# Mutating a nanobody against a HicA family toxin

The target is a HicA family addiction module toxin from Cyanophyceae, possibly a single domain of it.

Target sequence: MSERIRRMTAREVESILRQYGFQLISQKGSHRKWRNEDIGLQVIVPEHRGRTLPIGTLRSIFQGAQIPESEWRG

Starting nanobody: EVQLVESGGGVVQPGRSLRLSCAASGFTLSDYLMHWVRQAPGKGLEWIGNITPHGITQYNPSLKSLVTISRDDSTNTLYLQMNSLRAEDTAIYYCARFSVLRGLLAYWGKGTLVTVSS

Co-folded model of the target and the binder:
């Protein structure tokens, strides 16, 4: 079975970000900004009305959050 | 094979301190989000805190003043320091590795029992 990053909703991604020390700091429309003050990083999570995010979007978020590729790249 | 082995539990008197260890094998500990979780007799799981690959710690607000999580990358070992122990801290203590792919704590140790009793 291929170990690829699974499709996730915005809420699932945000739960992961929170566990990695990011906090929601603002929202503009369907876009929520998450920031980790301890490492000076921020990422934008788009809301897709409860649908899963495109895989490319998920990769971009996790890369911007500097979550090690071994965690999410299967 | 991923393995997590907790140790350092035992019977301690109230008010004392205790440090638990979690020896990790089959992976580099500092590459992963690691958690400590406990389960008191007859209760559900209670999250204690975590440590990120960058070394940032986060804690359950109700426990924040009583616990400290650290790790030693040279020995691939995770630690939980607990202070001012109370009877309600009696529990099985687990270390666990988060899996981004599964979105949950996918790998757990067998736990180590801490009994706080006078």
């Amino acid at each position: 079975m291929s170990e690829r990053i699974r499709r996730m909703t915005a809420r699932e991604v945000e739960s992961i970000l929170r566990q990695y020390g990011f906090q929601l700091i603002s929202q503009k429309g369907s876009h929520r900004k998450w920031r980790n003050e301890d490492i000076g990083l921020q990422v934008i999570v788009p809301e897709h009305r409860g649908r899963t995010l495109p895989i490319g979007t998920l990769r971009s978020i996790f890369q911007g959050a500097q979550i090690p590729e071994s965690e999410w790249r299967g | 094979e991923v393995q997590l082995v907790e140790s350092g539990g035992g019977v301690v008197q109230p008010g004392r301190s205790l440090r638990l260890s979690c020896a990790a094998s089959g992976f580099t500990l500092s590459d992963y989000l690691m958690h400590w979780v406990r389960q008191a007799p007859g209760k559900g799981l209670e999250w204690i805190g975590n440590i990120t690959p960058h070394g940032i710690t986060q804690y359950n607000p109700s426990l924040k003043s009583l616990v400290t999580i650290s790790r030693d990358d040279s020995t691939n070992t995770l630690y939980l320091q607990m202070n001012s122990l109370r009877a309600e801290d009696t529990a099985i203590y687990y270390c666990a590795r988060f899996s981004v792919l599964r979105g949950l704590l996918a790998y757990w140790g067998k736990g180590t029992l801490v009994t706080v009793s006078s």

The site is largely helical. The binder's His35, Asn50 and Gln58 hydrogen-bond to target Gln19, and all three CDR loops pack around target Tyr20. CDR3 also covers target Ile16, Phe62 and Trp72, while CDR1 meets target Glu71.

Numbering is sequential along each chain, not by an antibody scheme. All mutations are in the binder and are made on the reference, the best design so far. Every structure and outcome here is computed, and none is confirmed by experiment.

## Variant 1: histidine 54 to arginine, valine 100 to isoleucine, glycine 103 to isoleucine

In CDR2, His54 rests on target Ile39. In CDR3, Val100 sits among target Ile16, Tyr20, Phe62, Glu71 and Trp72, and Gly103 grazes target Arg6. Predicted affinity after these mutations is sharply reduced. No reliable pose emerges, and the three effects cannot be separated.

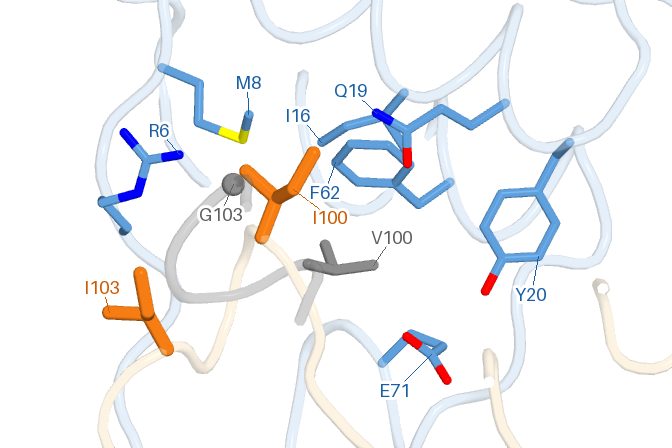
Valine 100 and glycine 103 to isoleucine near target Arg6 and Tyr20, with old side chains gray, new ones orange and target residues blue. Each close-up shows one of several predicted models, with close polar atoms joined by dashes; the description keeps to bonds found in a majority of the models.

## Variant 2: leucine 33 to arginine

Leu33 in CDR1 lies against target Gln19 and Tyr20. The computed verdict is strongly destabilizing for binding. The binder's placement becomes uncertain, but a long, charged side chain probably fits poorly where leucine supplies nonpolar packing.

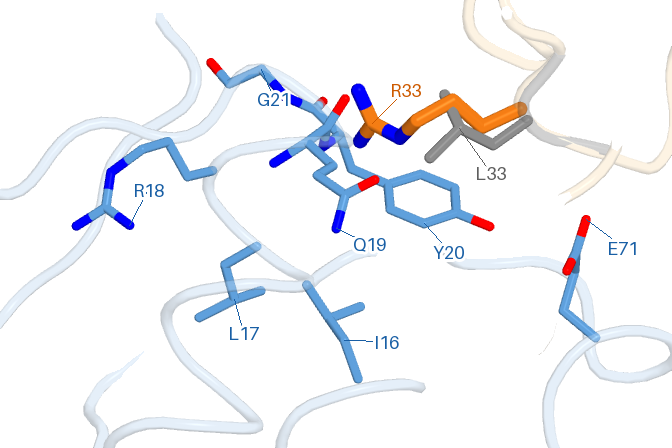
Leucine 33 to arginine, overlaid on the reference pose beside target Gln19 and Tyr20.

## Variant 3: tyrosine 32 to asparagine, histidine 54 to arginine, valine 100 to phenylalanine

Tyr32 in CDR1 contacts target Glu71, His54 meets target Ile39, and Val100 occupies the hydrophobic patch around target Ile16. With these mutations, modelled affinity falls steeply. No dependable pose remains. Phenylalanine may crowd the patch, though either other mutation could be responsible.

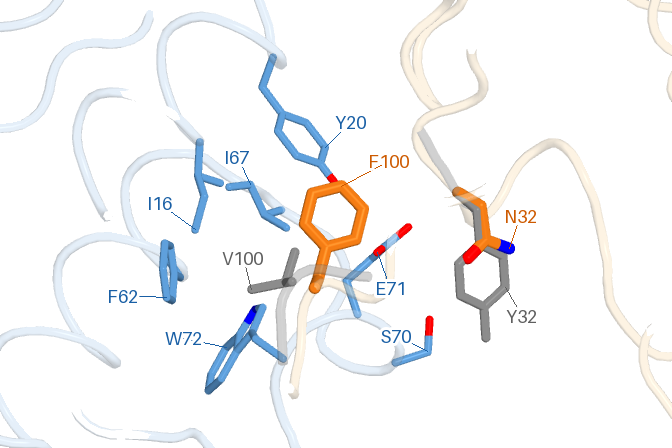
Valine 100 to phenylalanine and tyrosine 32 to asparagine, overlaid on the reference pose near target Tyr20 and Glu71.

## Variant 4: histidine 54 to leucine, valine 100 to isoleucine, arginine 102 to tyrosine

His54 and Val100 meet target Ile39 and the hydrophobic patch respectively, while Arg102 in CDR3 only brushes target Arg6. This combination is predicted to impair binding. The complex is too uncertain for contacts to explain why.

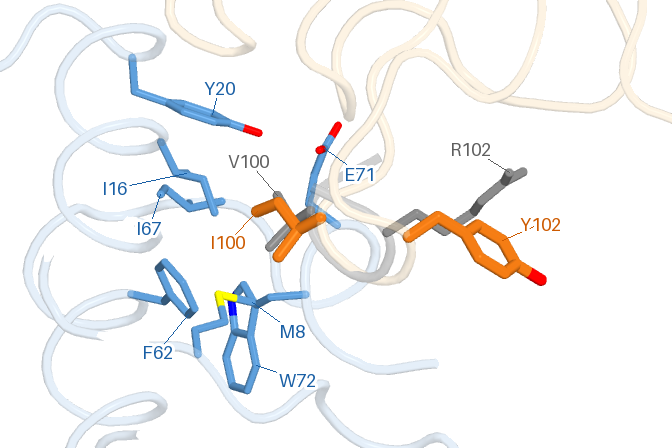
Valine 100 to isoleucine and arginine 102 to tyrosine, near target Ile16 and Trp72.

## Variant 5: phenylalanine 98 to tryptophan, arginine 102 to lysine

Phe98 in CDR3 lies across target Ile16, Gln19 and Tyr20, and Arg102 skims target Arg6. I read the prediction as a loss for binding. The pose is unresolved. Since lysine keeps the charge, tryptophan's larger ring is the likelier cause, though it is not tested alone.

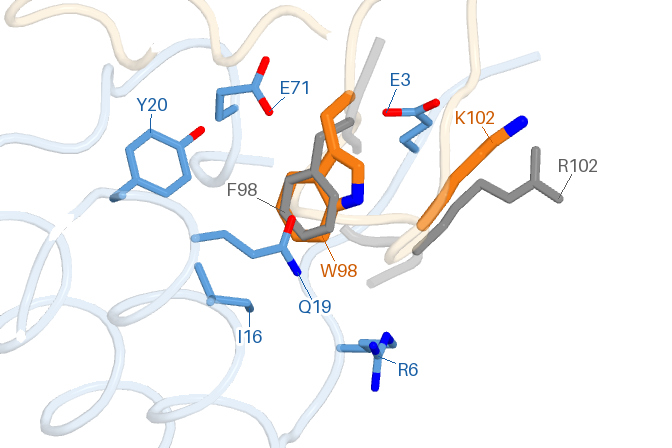
Phenylalanine 98 to tryptophan and arginine 102 to lysine, near target Arg6 and Gln19.

## Variant 6: phenylalanine 98 to methionine, leucine 101 to lysine

Phe98 covers the helix bearing target Gln19. Leu101 in CDR3 touches target Ile5, Trp72 and Gly74, and its backbone hydrogen-bonds to target Arg6. Expected affinity is greatly reduced, with no trustworthy pose. Removing a ring and placing charge against nonpolar groups could each contribute.

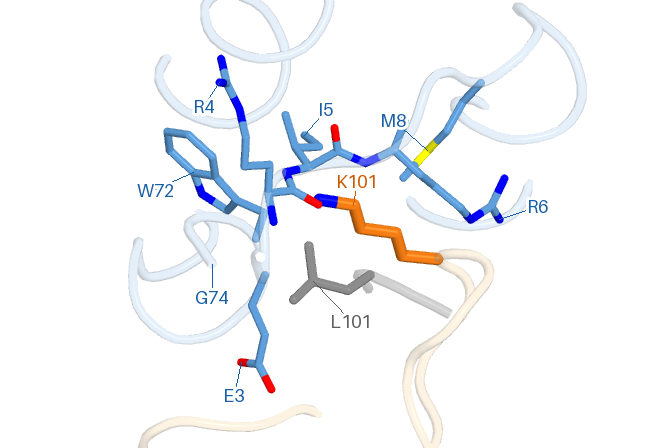
Leucine 101 to lysine, overlaid on the reference pose near target Ile5, Arg6 and Trp72.

## Variant 7: phenylalanine 98 to proline, arginine 102 to tyrosine

Phe98 presses against target Ile16, Gln19 and Tyr20, whereas Arg102 hardly reaches target Arg6. The modelled verdict is heavily destabilizing for binding. No clear pose is found. Proline may both remove packing and distort CDR3, but tyrosine's share is unknown.

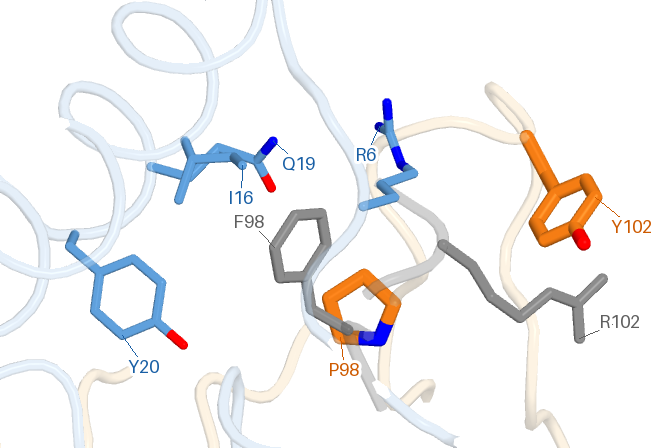
Phenylalanine 98 to proline and arginine 102 to tyrosine, overlaid on the reference pose near target Arg6 and Tyr20.

## Variant 8: aspartate 31 to leucine

Asp31 in CDR1 makes glancing contact with target Pro68 and Glu71. With leucine here, predicted affinity climbs, and this variant becomes the reference. Leu31 only brushes the same residues and target Ser70, so contacts do not explain the gain. Removing a negative charge near target Glu71 may help.

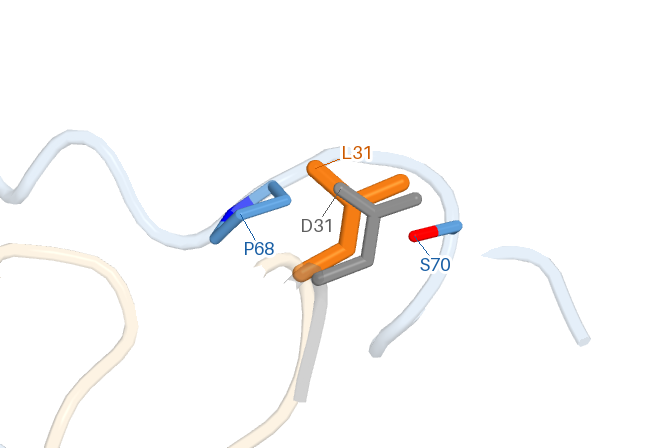
Aspartate 31 to leucine, beside target Pro68 and Ser70.

## Variant 9: tyrosine 32 to arginine, phenylalanine 98 to glutamine

Tyr32 leans on target Glu71, and Phe98 on target Ile16, Gln19 and Tyr20. The pair is expected to impair binding severely. The pose is unreliable. Any attraction between arginine and target Glu71 may be outweighed by lost aromatic packing.

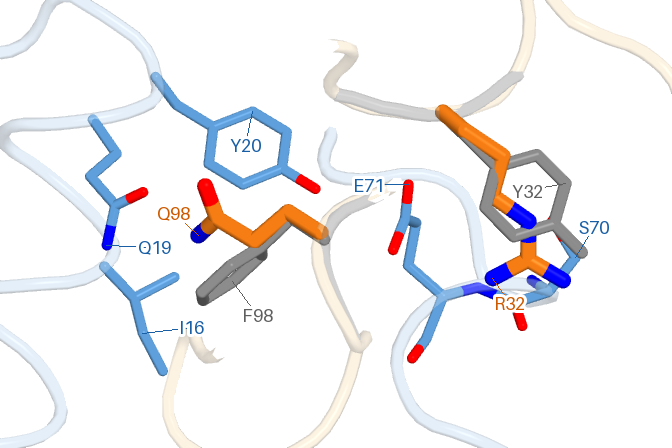
Tyrosine 32 to arginine and phenylalanine 98 to glutamine, overlaid on the reference pose near target Tyr20 and Glu71.

## Variant 10: glycine 103 to leucine

Gly103 scarcely contacts target Arg6. As I see it, this mutation is a non-event for predicted binding, and the reference stays. Leu103 reaches target Glu12 and Ile16, but the binder's Leu101 loses target Ile5, so the changes may cancel.

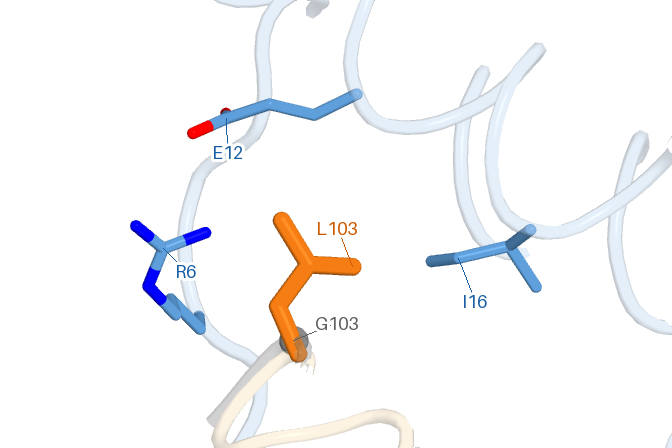
Glycine 103 to leucine, beside target Arg6, Glu12 and Ile16.

## Variant 11: valine 100 to isoleucine, glycine 103 to leucine

In the reference, Val100 contacts target Ile16, Tyr20, Phe62 and Glu71, and Gly103 grazes target Arg6. Computed affinity is improved, and both mutations carry forward.

Ile100 trades target Phe62 for Trp72, and Leu103 meets target Arg6, Glu12 and Ile16. Elsewhere, Phe98 loses target Tyr20 and Leu101 loses target Ile5. Because Leu103 alone is neutral, isoleucine probably fills the patch better, perhaps only with Leu103 present. It does not rescue variants 1 and 4, where its partners differ.

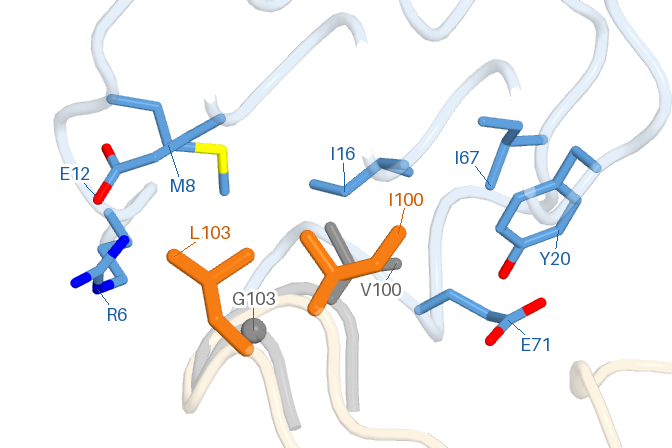
Valine 100 to isoleucine and glycine 103 to leucine, near target Glu12, Ile16 and Tyr20.

## Variant 12: tyrosine 32 to threonine

Tyr32 rests against target Glu71. The predicted verdict is strongly stabilizing for binding, making this the reference.

Thr32 keeps that contact. The binder's Arg97 gains a salt bridge to target Glu71, while Leu33 loses its backbone hydrogen bond to that glutamate. The binder's His35 regains its bond to target Gln19, absent in the previous reference. The smaller side chain plausibly lets the charges pair, although shrinking this position is not enough amid variant 3's other mutations.

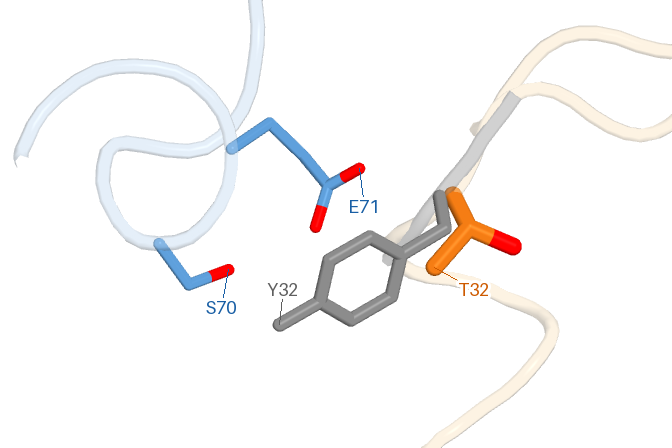
Tyrosine 32 to threonine, beside target Ser70 and Glu71.

## Variant 13: leucine 31 to tryptophan, isoleucine 56 to phenylalanine, phenylalanine 98 to leucine

Leu31 now sits on target Pro68, Ile56 in CDR2 on target Asp38 and Ile39, and Phe98 on target Ile16 and Gln19. With these mutations, expected affinity drops sharply. Without a credible pose, added bulk at the rim and loss of the central ring both remain possible causes.

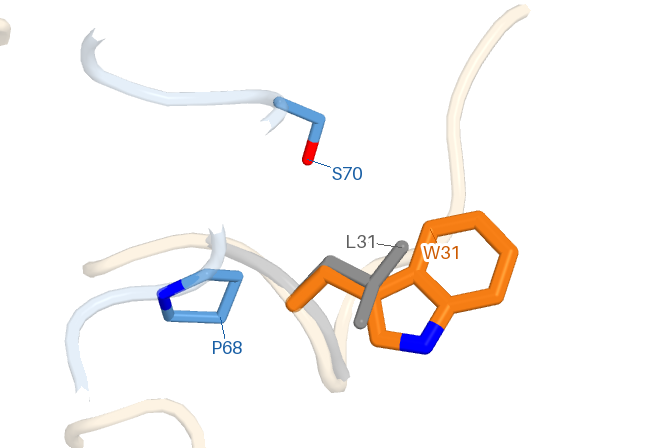
Leucine 31 to tryptophan, overlaid on the reference pose near target Pro68 and Ser70.

## Variant 14: histidine 54 to arginine, glutamine 58 to asparagine, isoleucine 100 to valine

His54 touches target Ile39 and Gln66, Gln58 in CDR2 hydrogen-bonds to the backbone of target Gln19, and Ile100 fills the hydrophobic patch. Together these mutations greatly impair modelled binding. The pose is uncertain, but shorter side chains may miss their partners. Arg54 is also suspect, since every variant carrying it fares far worse, though none isolates it.

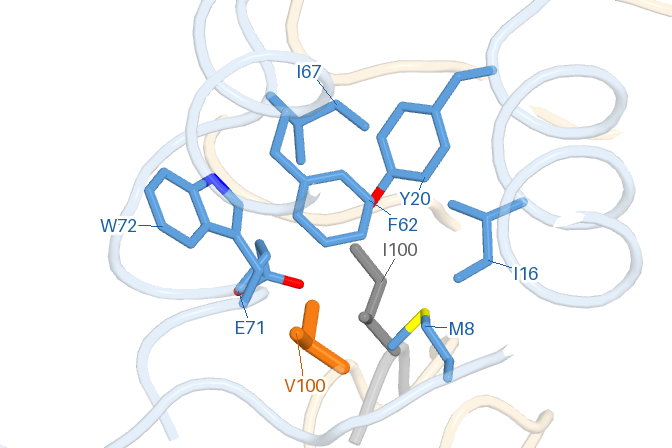
Isoleucine 100 to valine, overlaid on the reference pose among target Ile16, Tyr20 and Trp72.

## Variant 15: threonine 52 to isoleucine, histidine 54 to glutamine, isoleucine 56 to valine

Within CDR2, Thr52 contacts target Tyr20, His54 meets target Ile39 and Gln66, and Ile56 meets target Asp38 and Ile39. I read the prediction as a gain for binding, and all three mutations join the reference.

Ile52 stays on target Tyr20, which the binder's Phe98 also regains. Gln54 keeps target Ile39 and hydrogen-bonds to the backbone of target Gln66, while Val56 retains only target Asp38. The new bond and more hydrophobic packing could both help, but no single mutation can be credited.

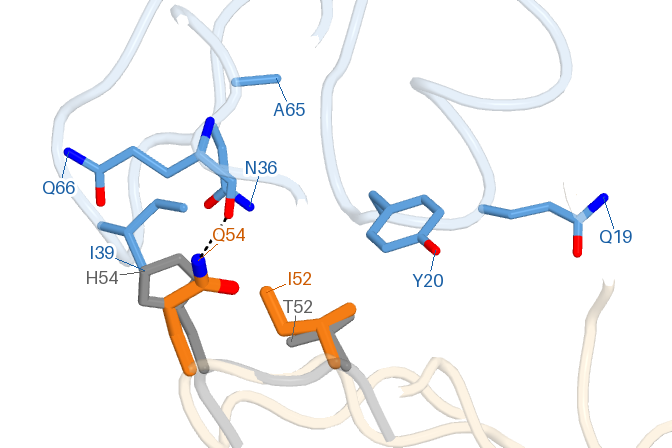
Histidine 54 to glutamine and threonine 52 to isoleucine, near target Tyr20, Ile39 and Gln66.

## Variant 16: leucine 101 to aspartate, leucine 103 to histidine

Leu101 touches target Gly74 and makes a backbone hydrogen bond to target Arg6. Leu103 lies against target Arg6, Glu12 and Ile16. Predicted affinity is much reduced, so the reference stands. No convincing pose forms, but this edge seems to prefer nonpolar side chains despite its charges.

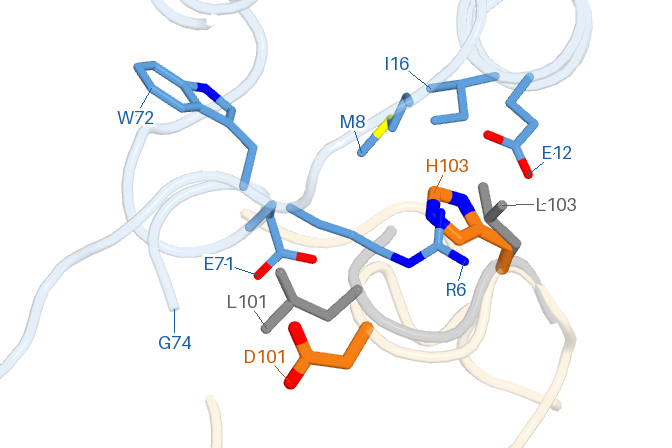
Leucine 101 to aspartate and leucine 103 to histidine, overlaid on the reference pose near target Arg6 and Glu12.

## The resulting design

The best design is variant 15: EVQLVESGGGVVQPGRSLRLSCAASGFTLSLTLMHWVRQAPGKGLEWIGNIIPQGVTQYNPSLKSLVTISRDDSTNTLYLQMNSLRAEDTAIYYCARFSILRLLLAYWGKGTLVTVSS

It carries Leu31, Thr32, Ile52, Gln54, Val56, Ile100 and Leu103. Its interface is confidently modelled, and its predicted binding is far better than the starting nanobody's.

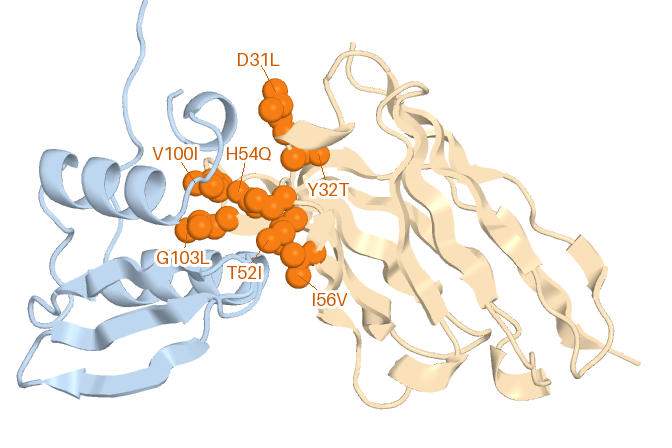
The final complex, with the target pale blue, the binder pale orange and mutated side chains as orange spheres.

## What this target wants

The predictions favor closely fitted hydrophobic side chains around target Ile16 and Tyr20: the binder's Leu33, Phe98 and Ile100, flanked by Ile52, Pro53, Leu101 and Leu103. Polar groups anchor this core. The binder's His35, Asn50 and Gln58 bond to target Gln19, Gln54 to the backbone of target Gln66, and Arg97 to target Glu71. Near that glutamate, the binder does better with leucine than aspartate at 31, and much better with threonine than tyrosine at 32.

The clearest thing to avoid is arginine at binder position 33. The predictions also disfavor replacing Phe98, arginine at 54, phenylalanine at 100, and charged or polar residues at 101 and 103, although those cautions rest on combined mutations.